Mutating a nanobody against the P domain of mouse neuroendocrine convertase 1

An asparagine, next to a proline in a surface loop, was the most distinctive residue of the site this nanobody covered on the P/Homo B domain of mouse neuroendocrine convertase 1. Every complex described here was modelled, and every binding outcome was a prediction drawn from those models.

The target sequence was: NVPEKKECVVKDNNFEPRALKANGEVIVEIPTRACEGQENAIKSLEHVQFEATIEYSRRGDLHVTLTSAVGTSTVLLAERERDTSPNGFKNWDFMSVHTWGENPVGTWTLKITDMSGRMQNEGRIVNWKLILHGTSSQ

The starting nanobody was: ELQLVESGGGLVQAGGSLTVSCAASGFTFSKSIMHWSRQAPGKERELVATIYPTGFAFYADTVKGRFTISRDNAKNTLYLQMNSLKPEDTAMYYCARPPDDDDSRLYWGQGTQVTVSG

Here is the predicted structure of the unmutated complex.
């Protein structure tokens, strides 16, 4: 009755941890063909998950945005002034339904910013994966 | 049972160096973030340093450049190398395991006293 739901995992096995910037931004470009040519190809999205490991001196100062291949932007994590934890995020799942119905093929953009004014903040994005959930049929 | 046991404190002259250690048991040390904190007489406890399982580390501004946190995952041991010690570094030093997804409690040991004279 309904299209079979599929999952395509987008990751970079060669990703080197990238330093984050106090009072700046880091942009990670994520090209994908959304498992084209495979059984689990995604042509129409239902939702996406973004899983990340981030080390940061004060994690509440981080703002994280994911922009889809067609330009839909989702705030995955907003600043949280009272969260002063130096413990980061370990394989933390961020989820969005804002891309429902989109074709995921193309370049997605992850943007991680710290606009707190705390010049001593430091950290890095260690790894990530983008999980596309949807269907292979239009 | 989770246990954290600090050792290696003592009396040191200003400008000197000292290493304190923390023996950990009762949890998977190699996958845990660990802290060193300190508490001077009449003051609140201060976070001194944080180290991730990867070895990536953060320091309080008051100790950056003078102190080095490290870990030996094979020995379940956390270290703090303290150089260029000042009288204001005098404190009880505590090893801590911060809350995580499996256990929301902060654990720390009895502490080890570091006293800097001069």
């Amino acid at each position: 009755n309904v299209p079979e739901k599929k999952e395509c995992v987008v990751k970079d096995n060669n990703f080197e941890p990238r330093a984050l910037k106090a009072n700046g931004e880091v942009i990670v470009e994520i090209p994908t063909r959304a498992c084209e040519g495979q059984e689990n190809a995604i042509k129409s999205l239902e939702h996406v998950q973004f899983e990340a490991t981030i080390e940061y001196s004060r994690r509440g100062d981080l703002h994280v945005t994911l922009t889809s291949a067609v330009g839909t932007s989702t705030v995955l994590l907003a600043e949280r002034e009272r969260d002063t934890s130096p413990n980061g995020f370990k394989n933390w799942d961020f989820m969005s339904v804002h891309t429902w119905g989109e074709n995921p093929v193309g370049t997605w953009t992850l943007k991680i910013t710290d606009m707190s004014g705390r010049m001593q903040n430091e950290g890095r994005i260690v790894n990530w994966k983008l999980i596309l959930h949807g269907t292979s049929s239009q | 049972e989770l246990q954290l046991v600090e050792s290696g404190g003592g009396l040191v002259q200003a400008g000197g160096s000292l290493t304190v250690s923390c023996a950990a048991s009762g949890f998977t040390f190699s996958k845990s973030i660990m802290h060193w904190s300190r508490q001077a007489p009449g003051k609140e406890r201060e976070l001194v340093a944080t180290i991730y399982p990867t070895g990536f580390a953060f320091y309080a501004d008051t100790v950056k450049g003078r102190f080095t946190i490290s870990r030996d995952n094979a020995k379940n041991t956390l270290y703090l190398q303290m150089n260029s010690l000042k009288p204001e570094d005098t404190a009880m030093y505590y090893c801590a395991r911060p809350p995580d997804d499996d256990d929301s409690r902060l654990y720390w040991g009895q502490g080890t006293q570091v006293t800097v004279s001069g």

Numbering ran sequentially along each chain and followed no antibody scheme. At the start, that asparagine, target N87, met binder I33 and H35 of CDR1, Y52 of CDR2 and P98 of CDR3. Binder T54, F56 and F58 lay across a neighboring target patch, formed by E55 to S57 and E122 to R124. Each mutant was made from the best design so far, the incumbent, and compared with it.

The first mutant combined I to P at position 33, P to D at position 99 and S to D at position 104, and it ranked far better. Binder P33 still rested against target N87, while D99 had no steady contact. In CDR3, D104 and the existing D103 both formed salt bridges with target R59, although D104 also approached the like charge of target D83. D103 gained a backbone hydrogen bond to target N87 as well. CDR3 may have settled into a more suitable position, but no single mutation could take the credit. All three were carried forward.

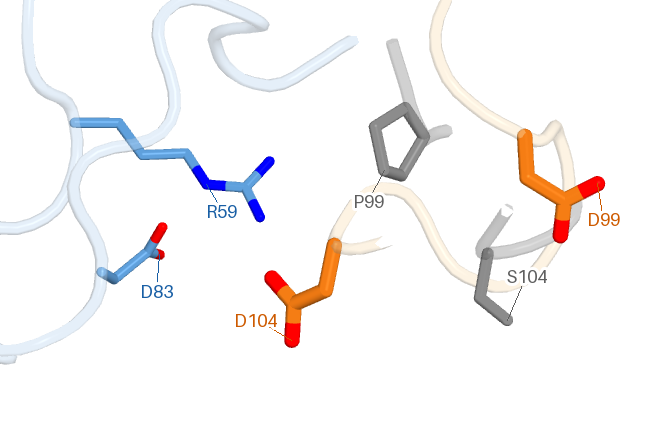
S to D at position 104 and P to D at position 99, with the old binder laid onto the new pose, old side chains in gray, new ones in orange and target R59 and D83 in blue. Only one of the repeated predictions is pictured each time, with dashes for its possible hydrogen bonds; the text counts only contacts that most of the models share.

Changing F to Y at position 58 and D to Q at position 103 gave a mutant that ranked far worse. Y58 kept its contact with target S57 but lost P86 and E122. Neutral Q103 reached target K90 and W92 but gave up the salt bridge with R59. Either the lost packing or the lost charge pair could have outweighed the new contacts.

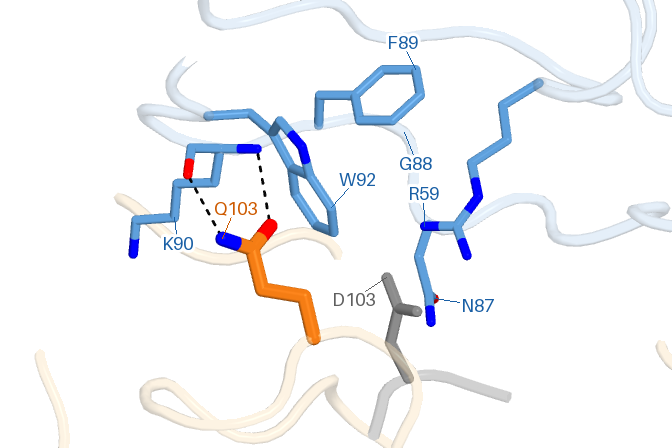
D to Q at position 103, with target R59, N87, K90 and W92.

The next mutant carried H to V at position 35, F to D at position 56 and F to K at position 58, and it too ranked far worse. It could not be placed reliably on the target. In the incumbent, H35 had hydrogen bonded to target N87, F56 had covered target E55, G123 and R124, and F58 had met target S57, P86 and E122. Valine cannot make that side-chain bond, and charged residues probably replaced the rings poorly.

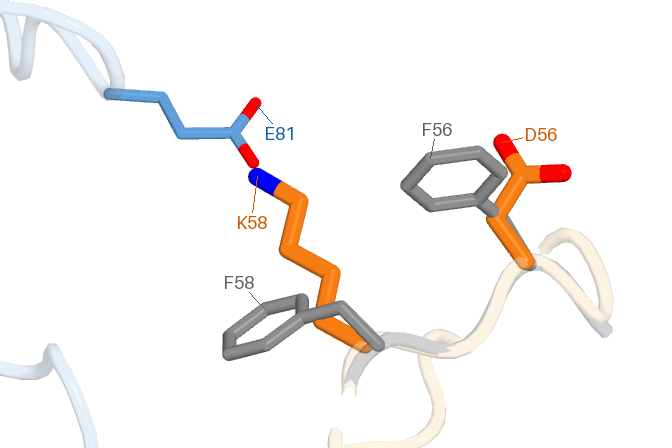
F to K at position 58 and F to D at position 56, with target E81 and the old binder laid onto the new pose.

With A to I at position 57 and F to I at position 58, the design ranked better and became the incumbent. I57 only grazed target E122, while I58 sat against target Y56, S57 and E122, exchanging the ring's contact with P86 for Y56. The branched side chain may have fitted this patch more closely. In CDR3, R105 gained a backbone hydrogen bond to target N87, and D104 lost its salt bridge with target R59.

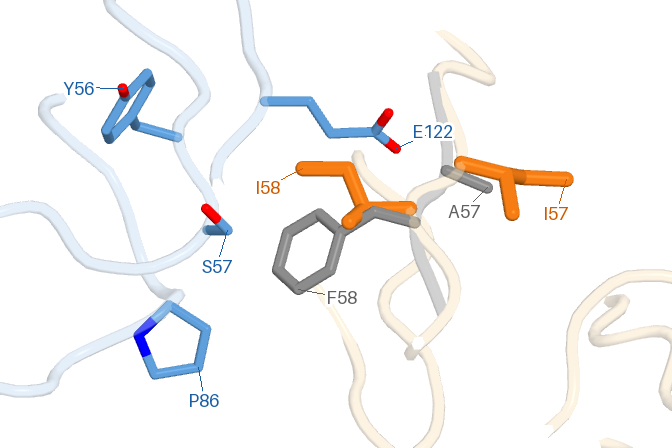
F to I at position 58 and A to I at position 57, with target Y56, S57, P86 and E122.

Pairing I to T at position 57 with I to F at position 58 left the ranking essentially unchanged, so the incumbent stayed. T57 brushed target E122 as isoleucine had. F58 kept target Y56, S57 and E122 and added P86, an extra contact that brought no evident benefit in this combination.

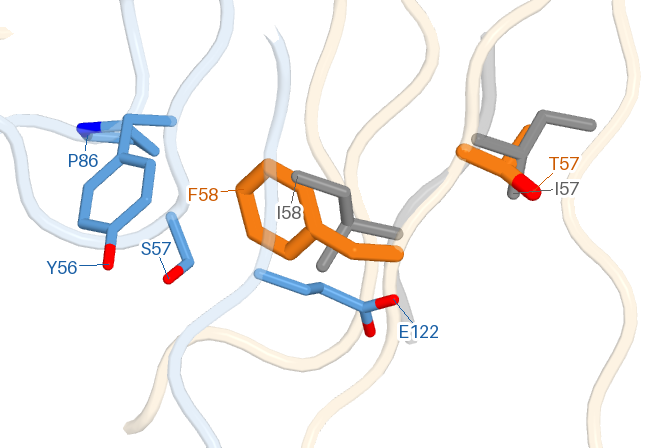
I to F at position 58 and I to T at position 57, with target Y56, S57, P86 and E122.

A mutant with T to W at position 50, D to L at position 103 and R to T at position 105 ranked far worse, and its pose was uncertain. T50 had lain just within reach of target P86, where tryptophan may have been too bulky. Leucine could not reproduce the salt bridge from D103 to target R59, and replacing R105 may have disturbed its backbone bond to target N87. These possibilities could not be separated.

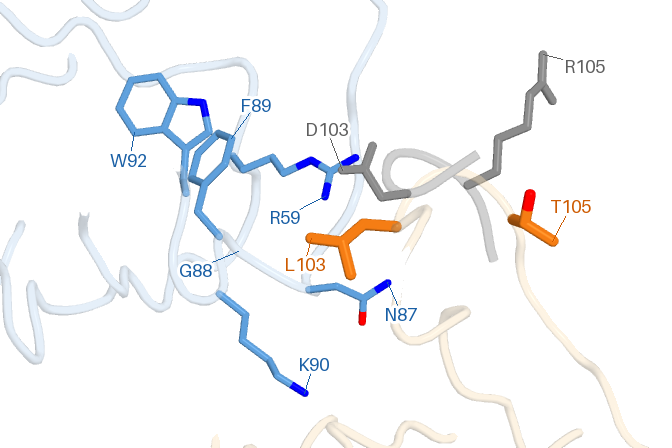
D to L at position 103 and R to T at position 105, with target R59, N87, K90 and W92.

On its own, D to S at position 104 ranked better. The aspartate, no longer paired with target R59, had remained near target D83. Serine made only glancing contact with target R59, D83, S85 and N87, so relief of charge repulsion was a likely explanation. The reversion was kept, and it showed that a successful group of mutations can contain one worth undoing later.

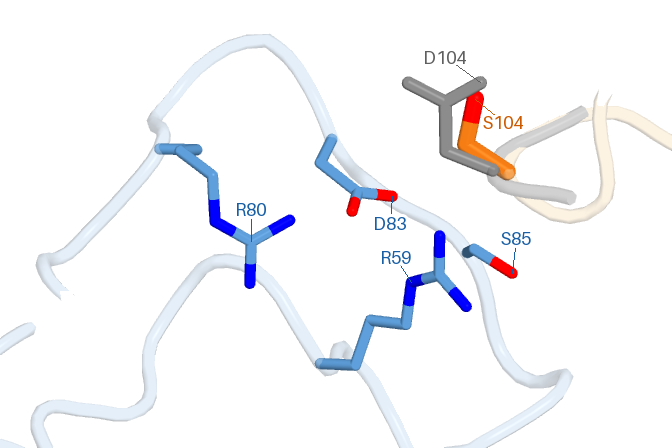
D to S at position 104, with target R59, R80, D83 and S85.

I to F at position 58, now tried alone, ranked worse. The ring retained target S57 and E122 but lost Y56, and binder K31 lost its backbone hydrogen bond to target K90. This isolated a preference for isoleucine in the incumbent. In the earlier tie, with different residues at binder positions 57 and 104, phenylalanine had still reached target Y56, which suggested that this contact mattered.

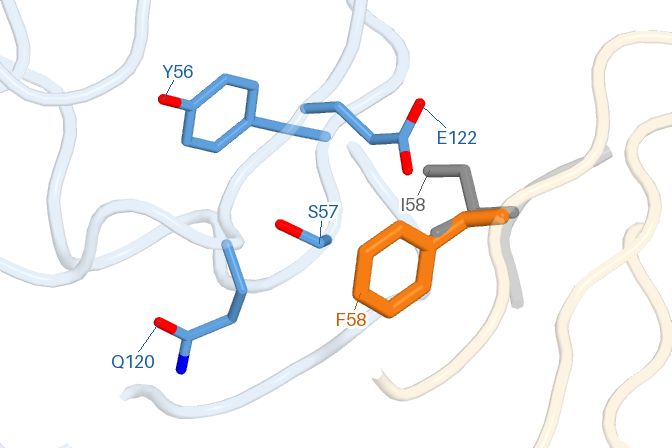
I to F at position 58, with target Y56, S57, Q120 and E122.

Together, P to I at position 33, I to T at position 57 and S to D at position 104 ranked far worse. I33 pressed more firmly on target N87 than proline had, T57 still skimmed target E122, and D104 formed a salt bridge with target R59. However, the backbone bonds from binder K31 to target K90 and from binder R105 to target N87 disappeared. Loop placement may have counted for more than the added side-chain contacts.

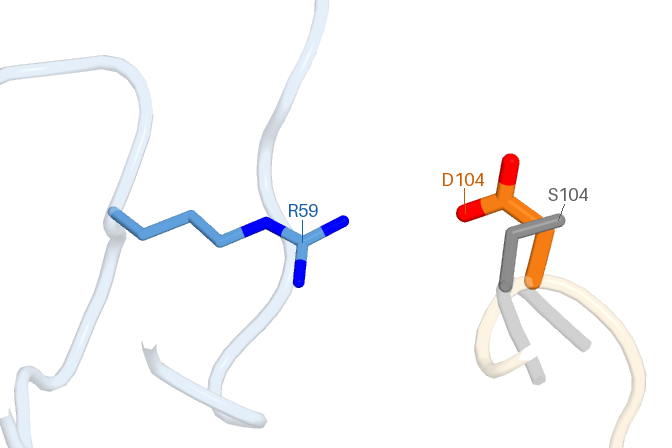
S to D at position 104, with target R59 and the old binder laid onto the new pose.

The single mutation S to N at position 104 ranked worse. Where serine had made only light contacts, asparagine hydrogen bonded to target R59, but neighboring binder R105 lost its backbone bond to target N87. Because asparagine is neutral, charge could not be the whole story here, and the small size of serine probably helped too.

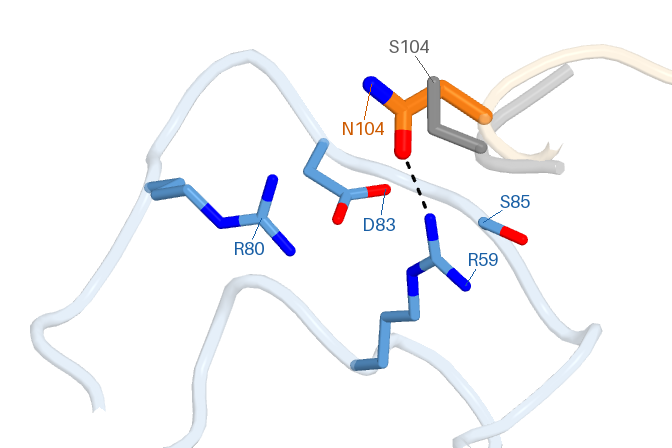
S to N at position 104, with target R59, R80, D83 and S85.

When H to Y at position 35 was joined by P to Y at position 98, the mutant ranked far worse and had no dependable pose. H35 had touched target P86 and bonded to N87, and binder P98 had leaned on that same asparagine. Two large rings probably crowded the space that received the target loop.

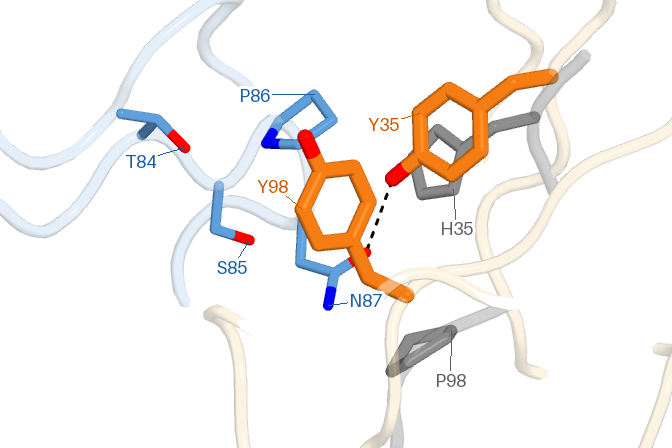
H to Y at position 35 and P to Y at position 98, with target T84, S85, P86 and N87.

L to T at position 106 also ranked far worse. This CDR3 leucine had lain against target P86, whereas threonine left the proline and scarcely reached N87. Binder H35 and R105 both lost their hydrogen bonds to target N87. The nonpolar contact with the proline ring seemed to hold the loop in place for those bonds.

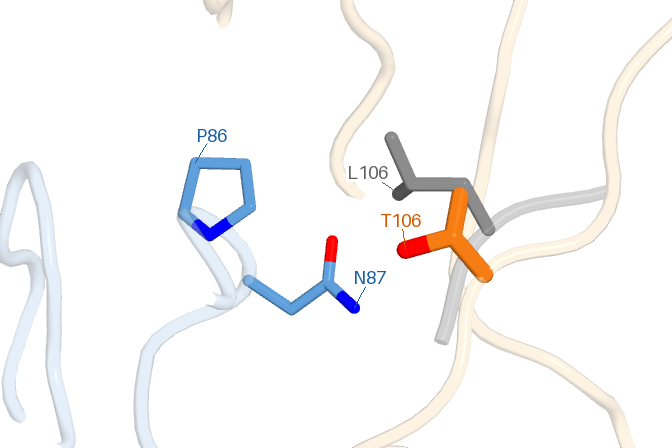
L to T at position 106, with target P86 and N87.

After Y to T at position 52, the design ranked far worse, and no trustworthy complex emerged. The tyrosine had rested on target E55 and hydrogen bonded to the backbone of target Y56 and P86, linking the strand and loop parts of the site. Threonine also has a hydroxyl, but was presumably too short to span that gap.

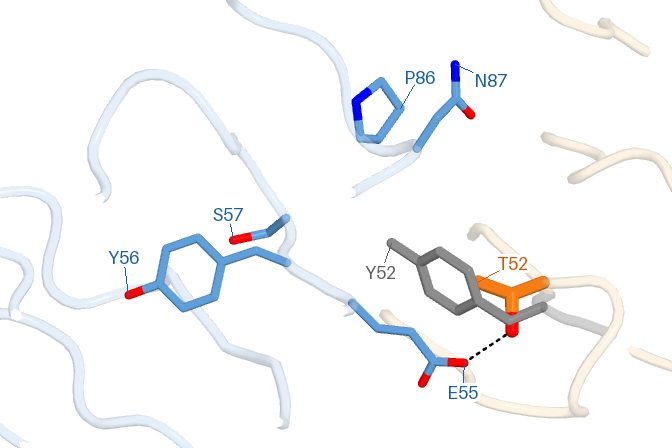
Y to T at position 52, with target E55, Y56, S57, P86 and N87.

The combination of P to Q at position 98 and S to T at position 104 ranked far worse. Q98 traded proline's packing against target N87 for hydrogen bonds with S85 and N87, while T104 had no lasting contact. Binder D100 took over the salt bridge with target R59 from D103, and the backbone bonds from binder D103 to target N87 and binder K31 to target K90 were lost. Removing a rigid proline may have rearranged CDR3, although the threonine could also have contributed.

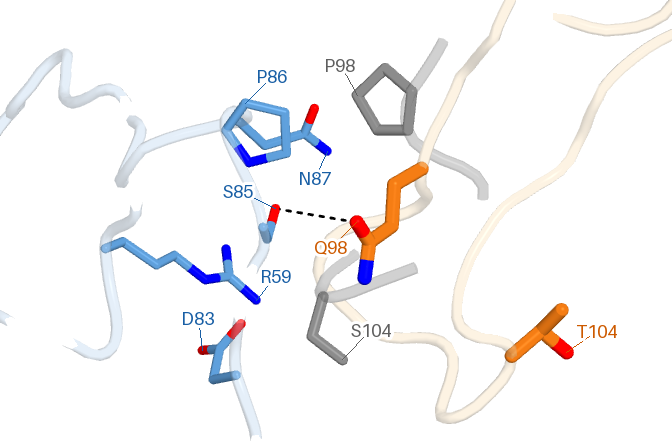
P to Q at position 98 and S to T at position 104, with target R59, D83, S85, P86 and N87.

The best design overall was the incumbent left by restoring S104, and it ranked far better than the start, with a confidently predicted interface. It retained I to P at position 33, A to I at position 57, F to I at position 58 and P to D at position 99. Of these, only the choice at position 58 had been tested alone.

Its sequence was: ELQLVESGGGLVQAGGSLTVSCAASGFTFSKSPMHWSRQAPGKERELVATIYPTGFIIYADTVKGRFTISRDNAKNTLYLQMNSLKPEDTAMYYCARPDDDDDSRLYWGQGTQVTVSG

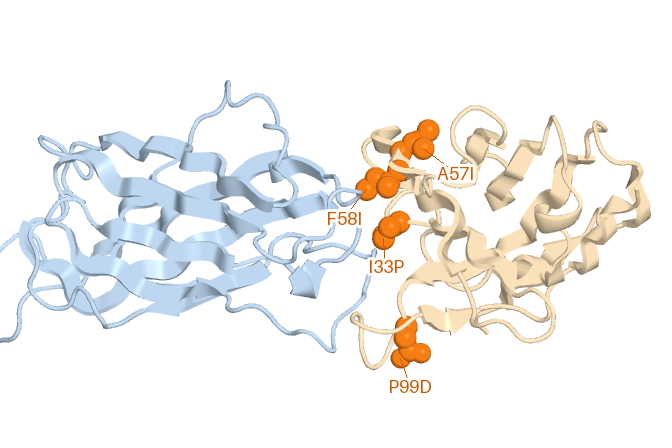
The whole final complex, with the target in pale blue, the binder in pale orange and side chains that differ from the start as orange spheres.

The predictions favored a binder that enclosed target P86 and N87, using a hydrogen-bonding histidine at position 35, a compact proline at 98, a nonpolar leucine at 106 and backbone bonds from 103 and 105. They favored a long, hydroxyl-bearing tyrosine at 52 to connect that loop to the target strands. On the strands, the preferred design placed polar T54 against target E55 and R124, aromatic F56 over target G123, and branched I58 against target Y56. At the edges, it paired acidic D103 with target R59 and basic K64 with target E122, and kept a small, neutral serine at 104. The predictions disfavored shortening binder residue 52 or 106 to threonine, and placing a larger or acidic residue at 104. Less certainly, since the mutations came in groups, they also disfavored bulky rings at 35, 50 or 98, charges at 56 or 58, and loss of the acid at 103.